Mutating an antibody Fv against an Algoriphagus response regulator

The binder covers a largely helical patch of the target, where exposed aromatic and aliphatic side chains are bordered by polar residues and loops. The target is a response regulator from Algoriphagus, possibly a single domain of it. All structures here are predicted, and every effect comes from a computed rating of the interface, not a measurement.

Target sequence: MKSDYQIIVVDDDPQFIFLHNWSLKKLGFNVHPEHFQNGEKLVEFFKQNEDSQAKFLILLDIYMPIMDGWEVLEFLESKGSFDTIKVILVTSSVDKGDKIKAENYTSIIDFLEKPLAIDYLMGLKDKTIFS

Starting Fv: VH: QVQLQQSGAELVKPGASVKLSCKASGYTTDRYDIHWVKQRPGQGLEWIGEISMEFGKPNYNQIFEGKATLTVDKSSTTAYLQLSSLTSEDSAVYYCARIEYDDPDANYWGQGTSVTVSS VL: DIVMTQSPSSLTVTAGEKVTMTCKSSQSHVDELLLSLMLTWYQQIPGQPPKLLIYWADTRASGVPDRFTGSGSGTDFTLTISSVQAEDLAVYYCQNLYLGAKTFGVGTKLELK

This is the structural model for those sequences.
């Protein structure tokens, strides 16, 4: 049984939100109509939809005001929603400490420097979770 | 109507500091950035930096780090550019601008503020 | 940081002539589609703030006459004025809004003979 993941962009920088949304739509991904500028709004969205079986891939920025990406990941791990929610963690600069920390989270499928390259997104589209 | 109203001209002495303002009006949201641009007489445009109105997070052109400080007052929707340790090279017109990346046609500029540094 | 190289530095033309000016980005390893989305042209009349002319490399801003055409992709971009009018006398700047320092080109000054 194939599943369709809807992609949500979460980043406090409007330029990265624009670049990612544009790239994803250009490549024909199923992009969620709302994007969130902090982790608190994303968590609120999930709490309002906690009975849903919808599948999401989150492009999650690490460093955001109010609630950062690490705090969002703690919430997701506490819910145990690993079958329905996957995360690509993004940051302006990947450092070794953050890469090691990311290994502690089951929801993360990749950890990359933003903006995500169009070639990466094209390869992502061919993965079994999208085909 | 969206408008960016900049503070008036400044005549200042070398070594002083000056703080320029840019008041945004006609918006119902604070989810935008204010850009600052320098133009010396007879010269081109130099991008100084940008600052998020919502979060107060600045991003600087490296050549202005230490010279320029960007801040915002969210309650009055006003952005500020502070210039320190003024020299004659800081004599210029300073513009603020609002640029929206997903709606670039919504592109607004203030009238500019002239700063003159004289001994 | 991206360096924007504009040429020529100035043009002196007769009213009604077609003019072309160029803007080149130093960044060659960035996704070329993303660079095009961030390439912007401004018109500046002396003593006035810059005015948006073209965004996304080729899209005219509201109120801009159709004699102005932006084109190009990747690192090479062109602004064309198909028939120069007296009110087009200005300096034209390109700016790359792509990440980091959002640098301007040095400008191309357009003058009439």

Binder residues are marked HC (heavy chain) or LC (light chain) and numbered sequentially along each chain, not by an antibody scheme. Unmarked residues belong to the target. Each candidate is built on and compared with the incumbent, the best design so far.

Candidate 1. The mutations are HC Tyr101Trp and LC Leu33Val/Leu37Tyr/Lys102Phe. HC Tyr101, in CDR-H3, rests against Pro14, Gln15 and Phe18. In CDR-L1, LC Leu33 touches Trp22 and Ile118, and LC Leu37 touches Phe18 and Trp22. LC Lys102 hydrogen-bonds to Gln15. The candidate is predicted to bind far worse, and no reliable complex emerges. Phenylalanine cannot supply the lysine's hydrogen bond and the larger rings may crowd Phe18, but no single mutation can be blamed.

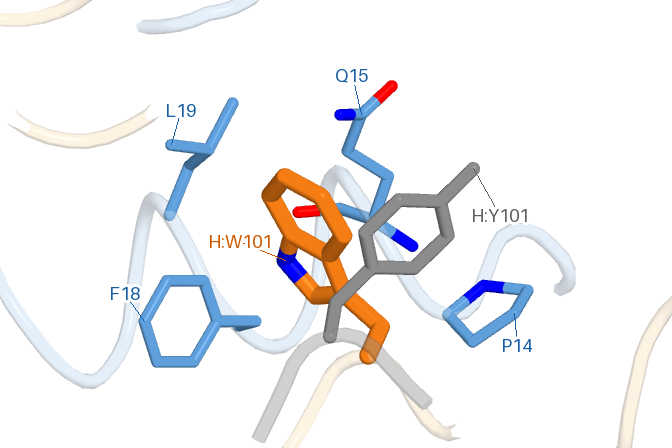
HC Tyr101Trp overlaid on the incumbent's pose near Pro14, Gln15, Phe18 and Leu19, with the old side chain gray, the new one orange and target residues blue. The close-ups each come from a single predicted structure, whose polar contacts are dashed; the text follows the consensus of the predictions, so the two can differ.

Candidate 2. LC Leu37Phe/Trp56Val alters two neighbors of Phe18: LC Leu37, which also meets Trp22, and LC Trp56 in CDR-L2. The modelled interaction gets stronger, and this becomes the incumbent. The binder shifts, so that LC Phe37 lies against Ser23, Lys26, Leu27 and Ile118, with a backbone hydrogen bond to Trp22, while LC Val56 meets Lys26. HC Glu54 gains a hydrogen bond to His35 and HC Arg31 one to the Pro33 backbone, though HC Phe55 leaves Asp12 and Pro65. The gain may owe more to the new seating than to either side chain.

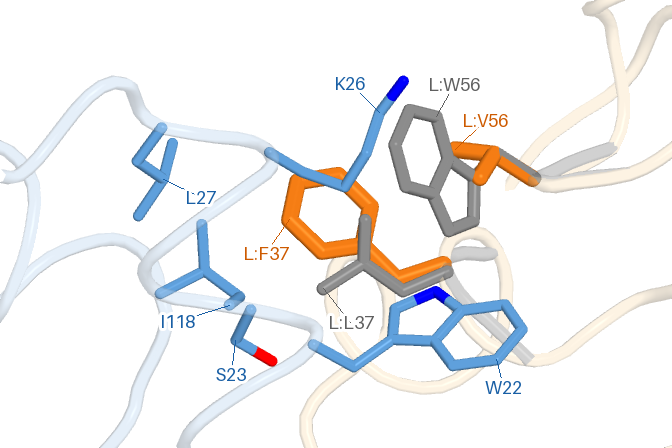
LC Leu37Phe/Trp56Val beside Trp22, Ser23, Lys26, Leu27 and Ile118, with the previous binder overlaid on the new pose.

Candidate 3. HC Glu50Gly/Ser52Gly is combined with LC Phe37Leu/Leu99Arg. In CDR-H2, HC Glu50 grazes Gln15 and HC Ser52 touches Pro14. LC Phe37 spans Ser23, Lys26, Leu27 and Ile118, and LC Leu99 in CDR-L3 nestles among Gln15, Phe16, Leu19 and Pro115. The set is computed to be strongly unfavorable, and the binder finds no dependable placement. Arginine brings a charge into a mostly nonpolar site, and two glycines could loosen CDR-H2.

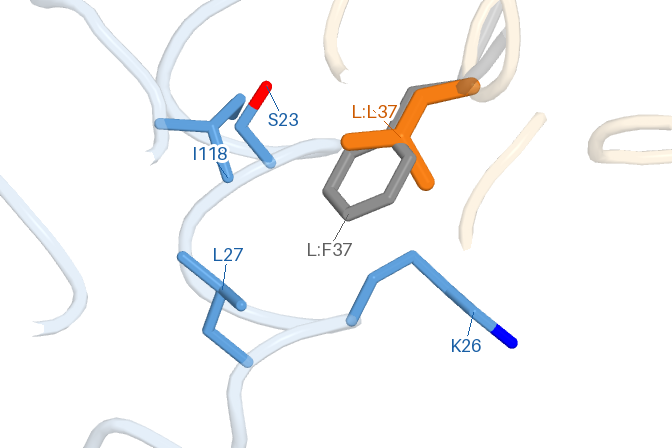
LC Phe37Leu overlaid on the incumbent's pose near Ser23, Lys26, Leu27 and Ile118.

Candidate 4. This one carries HC Glu54Gln/Asp102Trp and LC Gly100Leu/Lys102Gln. HC Glu54 hydrogen-bonds to His35, and HC Asp102 just reaches Lys25. Both LC residues hydrogen-bond to Gln15, LC Gly100 through its backbone. Together the mutations are predicted to impair binding severely. With no trustworthy pose the cause is uncertain, but disturbing two partners of Gln15 at once is a plausible cost.

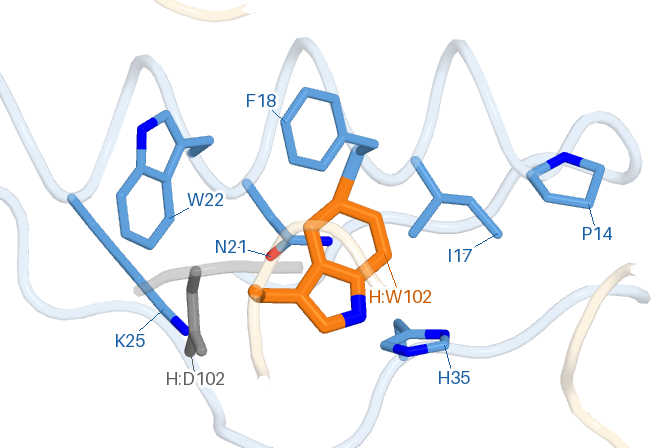
HC Asp102Trp with Phe18, Asn21, Trp22 and Lys25 among the surrounding target residues.

Candidate 5. HC Asn59Lys and LC Tyr55Lys introduce two positive charges. HC Asn59 hydrogen-bonds to Gln15, whereas the framework residue LC Tyr55 has no lasting target contact. The modelled interaction gets much weaker. HC Lys59 forms a salt bridge with Asp13, and LC Lys55 stays off the target. However, the pose moves, and the hydrogen bonds to His35 and Pro33 vanish along with the HC Ser52 contact on Pro14. One new ion pair apparently does not make up for that, and the framework mutation may also act indirectly.

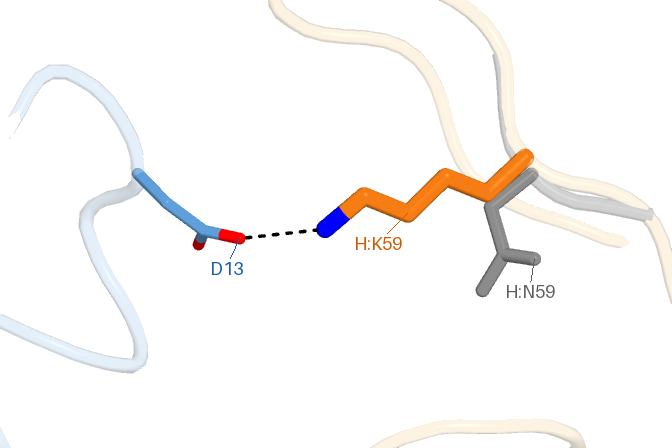
HC Asn59Lys beside Asp13, with the previous binder overlaid on the new pose.

Candidate 6. Next come HC Phe55Trp/Tyr101Asp and LC Asp31Glu/Leu33Tyr. HC Phe55 covers Pro14, Ile17 and Gln37, and HC Tyr101 covers Ile17, Phe18 and His35. LC Asp31 touches Ala117 and hydrogen-bonds to the backbone of Ile118, a residue LC Leu33 also contacts. Predicted binding is far worse, with no convincing docked arrangement. A carboxylate is probably a poor substitute for a ring beside Ile17 and Phe18, though the other three mutations may contribute.

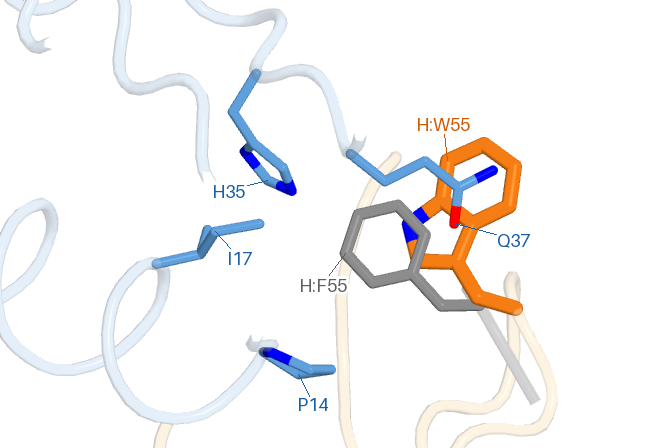
HC Phe55Trp overlaid on the incumbent's pose near Pro14, Ile17, His35 and Gln37.

Candidate 7. HC Phe55His accompanies LC Phe37Asn/Tyr98His/Leu99Phe. HC Phe55 sits on Pro14, Ile17 and Gln37, and LC Phe37 on Ser23, Lys26, Leu27 and Ile118. LC Tyr98 and LC Leu99 both meet Leu19, the latter also Gln15, Phe16 and Pro115. The combination is computed to be highly unfavorable, and its pose is unresolved. The LC mutations may remove nonpolar cover from the helix while forcing a rigid ring into a site that fits leucine.

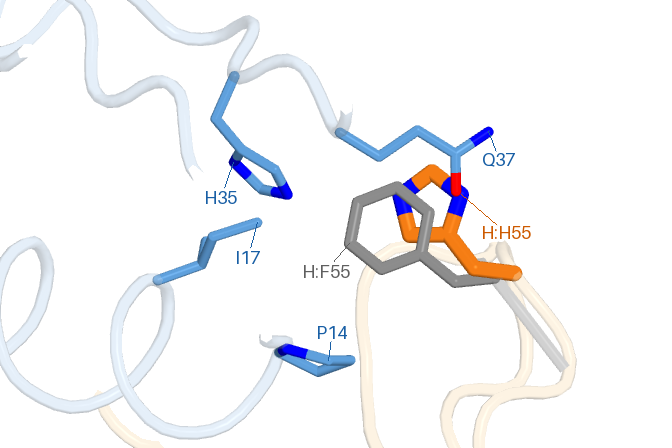
HC Phe55His overlaid on the incumbent's pose near Pro14, Ile17, His35 and Gln37.

Candidate 8. The mutations are HC Arg31Tyr/Tyr101Val and LC Leu34Arg/Tyr55Leu. HC Arg31 touches His35 and hydrogen-bonds to the Pro33 backbone, while HC Tyr101 spans Ile17, Phe18 and His35. LC Leu34 contacts Leu19, Pro115 and Ile118, and LC Tyr55 has no steady partner. This candidate is predicted to bind much worse. In a shifted pose, HC Tyr31 meets Ile17 and His35, and LC Arg34 hydrogen-bonds to Ser23 and the Leu116 backbone. But HC Val101 reaches only Phe18, HC Ile99 leaves Phe18, and HC Pro104 leaves Trp22. Lost CDR-H3 packing seems to outweigh the added polar bonds.

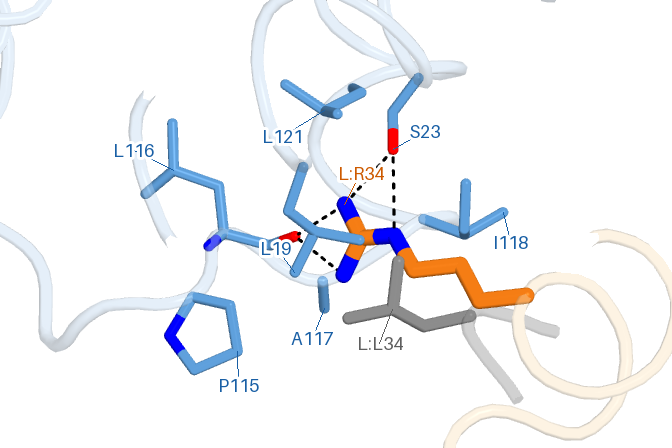
LC Leu34Arg among target residues including Leu19, Ser23, Pro115, Leu116 and Ile118.

Candidate 9. HC Ile99Val/Tyr101Gln is paired with LC Asp31Val/Leu97Phe. HC Ile99, HC Tyr101 and LC Leu97 all touch Phe18. HC Tyr101 also meets Ile17 and His35, LC Leu97 meets Trp22, and LC Asp31 bonds to the Ile118 backbone. The modelled interaction weakens sharply. The binder moves, HC Gln101 only brushes Pro14, Phe18 and His35, and the other three new residues make no stable contact. LC Met38 reaches Phe18, but probably cannot replace the enclosure lost around that ring.

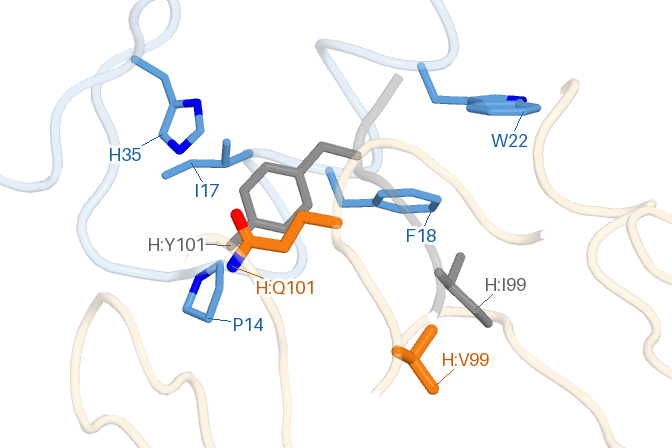
HC Tyr101Gln/Ile99Val near Pro14, Ile17, Phe18, Trp22 and His35.

Candidate 10. HC Ile99Leu/Glu100Tyr changes adjacent CDR-H3 residues. HC Ile99 rests on Phe18, and HC Glu100 lightly touches Phe18 and Trp22. The pair is predicted to impair binding greatly. Neither replacement holds a target contact, HC Tyr101 loses Ile17 and His35, and HC Pro104 loses Trp22. Although the LC picks up contacts with Phe18 and Trp22, the pattern suggests that one or both original residues help position the loop.

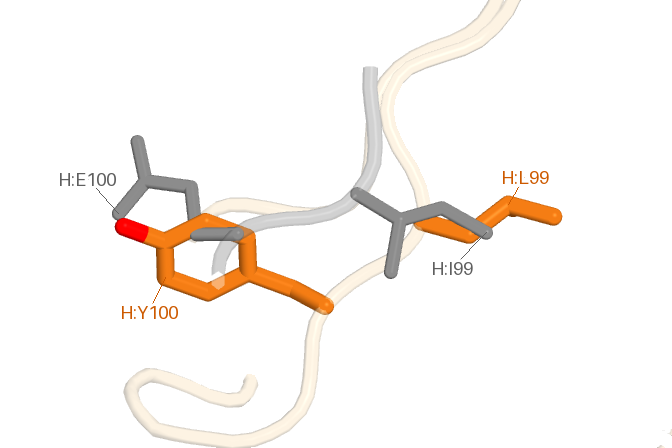
HC Glu100Tyr/Ile99Leu with the previous binder overlaid on the new pose and no target residue close enough to be drawn.

Candidate 11. LC Phe37His/Leu99Ala changes one residue lying against Ser23, Lys26, Leu27 and Ile118, and another against Gln15, Phe16, Leu19 and Pro115. The result is computed to be very unfavorable, without a credible complex. Histidine is more polar than phenylalanine and alanine fills less space than leucine, so two hydrophobic anchors may weaken together.

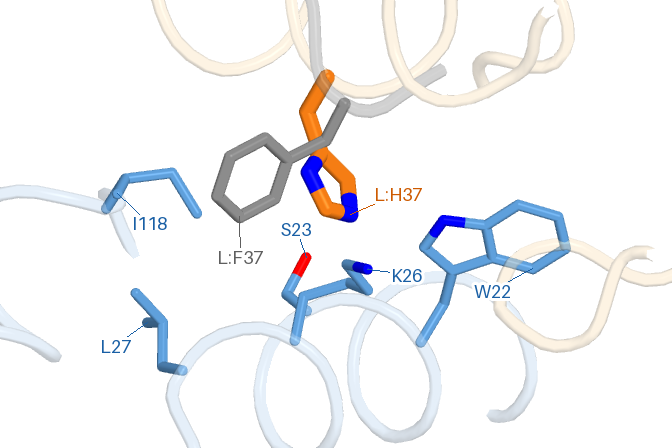
LC Phe37His overlaid on the incumbent's pose near Trp22, Ser23, Lys26, Leu27 and Ile118.

Candidate 12. HC Asp33Ile/Ser52Thr/Phe55Asn joins LC Val56Thr. HC Asp33, in CDR-H1, has no steady partner. HC Ser52 touches Pro14, HC Phe55 covers Pro14, Ile17 and Gln37, and LC Val56 meets Lys26. The candidate is predicted to bind better, and all four mutations pass into the new incumbent. HC Ile33 now reaches Phe18, HC Thr52 keeps Pro14, and HC Asn55 hydrogen-bonds to Gln37. LC Thr56 touches Trp22 and hydrogen-bonds to Lys26. HC Arg31 trades its Pro33 bond for a salt bridge with Glu34, while HC Asn59 loses its bond to Gln15. Nonpolar cover for Phe18 and polar partners at the rim plausibly help, but their shares cannot be separated.

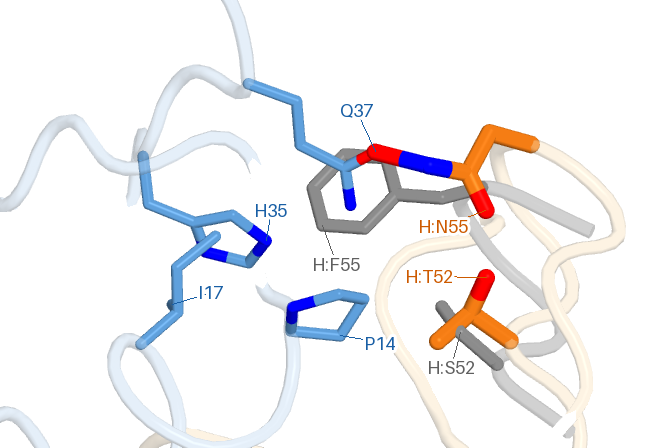
HC Phe55Asn/Ser52Thr near Pro14, Ile17, His35 and Gln37.

Candidate 13. The set is HC Arg31Glu with LC Asp31Glu/Leu33Ile/Gly100Ala. HC Arg31 pairs with Glu34 and touches His35. LC Asp31 bonds to the Ile118 backbone, LC Leu33 contacts Ile118, and the LC Gly100 backbone bonds to Gln15. The modelled interaction becomes far weaker. LC Glu31 and LC Ile33 preserve the Ile118 contacts, but LC Ala100 loses Gln15. HC Glu31 keeps only His35, and the HC Glu54 hydrogen bond to His35 disappears. Despite new backbone bonds to Lys25 and Lys26, like charges near Glu34 and the loss of glycine's flexibility may both cost.

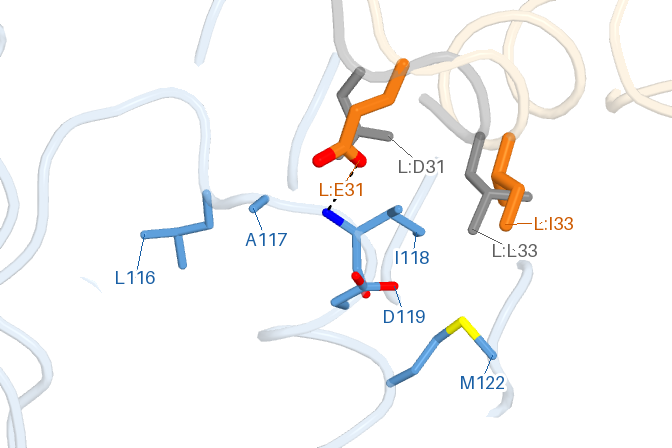
LC Asp31Glu/Leu33Ile near Leu116, Ala117, Ile118, Asp119 and Met122.

Candidate 14. HC Thr52Ser/Tyr101Phe is combined with LC Phe37Leu/Thr56Trp. HC Thr52 touches Pro14, and HC Tyr101 covers Ile17, Phe18 and His35, with a backbone bond to Trp22. LC Phe37 lies on Ser23, Lys26, Leu27 and Ile118, and LC Thr56 touches Trp22 and bonds to Lys26. These mutations are predicted to improve binding, and all are kept. HC Phe101 retains the tyrosine's contacts and adds Pro14, which HC Ser52 still touches. LC Leu37 gives up Leu27, while LC Trp56 spreads over Trp22, Lys25 and Lys26. HC Asn55 bonds to the Asp12 backbone, HC Lys57 pairs with Asp12, and HC Asn59 regains Gln15, although the Glu34 salt bridge goes. Dropping the hydroxyl may let the ring settle closer, but that effect is not isolated.

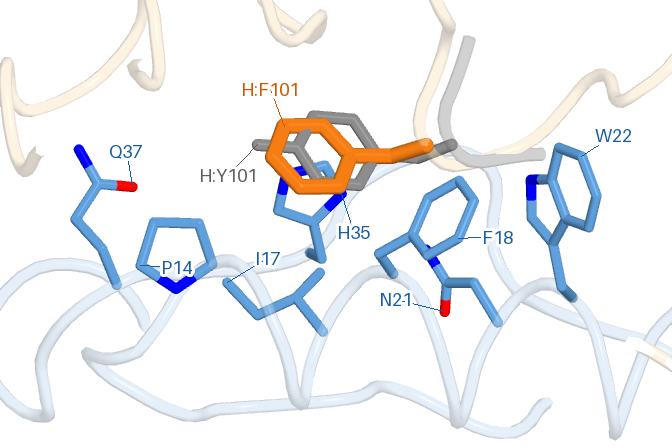
HC Tyr101Phe among target residues including Pro14, Ile17, Phe18, Trp22 and His35.

Candidate 14 is the best design overall, with a confidently modelled interface and far stronger predicted binding than the start. Because three of its mutations restore original residues, the net change is only HC Asp33Ile/Phe55Asn/Tyr101Phe.

Final Fv: VH: QVQLQQSGAELVKPGASVKLSCKASGYTTDRYIIHWVKQRPGQGLEWIGEISMENGKPNYNQIFEGKATLTVDKSSTTAYLQLSSLTSEDSAVYYCARIEFDDPDANYWGQGTSVTVSS VL: DIVMTQSPSSLTVTAGEKVTMTCKSSQSHVDELLLSLMLTWYQQIPGQPPKLLIYWADTRASGVPDRFTGSGSGTDFTLTISSVQAEDLAVYYCQNLYLGAKTFGVGTKLELK

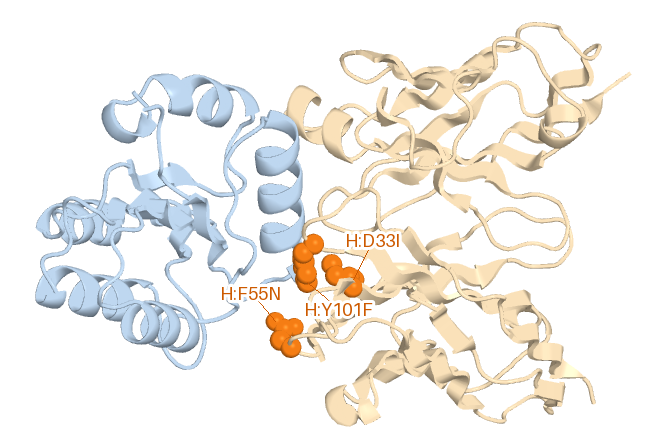
The final complex, with the target pale blue, the binder pale orange and side chains that differ from the start as orange spheres.

The predictions favor a nonpolar enclosure around Phe18 and Trp22, built from HC Ile33, HC Ile99, HC Phe101, HC Pro104, LC Trp56 and LC Leu97. Leucines at LC 33, 34 and 99 extend it across Leu19, Pro115 and Ile118, and LC 37 accepts leucine or phenylalanine. At the rim they favor matched polar groups: HC Asn55 and HC Lys57 for Asp12, HC Glu54 for His35, LC Asp58 for Lys26, and LC Asp31 for the Ile118 backbone. Gln15 takes hydrogen bonds from HC Asn59, LC Lys102 and the backbone of LC Gly100.

The predictions disfavor candidates with tryptophan or a nonaromatic residue at HC 101, a more polar side chain at LC 37, or any tested replacement of HC Ile99, LC Leu99 or LC Gly100. They also give little reward for a new polar bond that comes at the expense of existing packing. Since every candidate changes several residues, these preferences are inferred from combinations.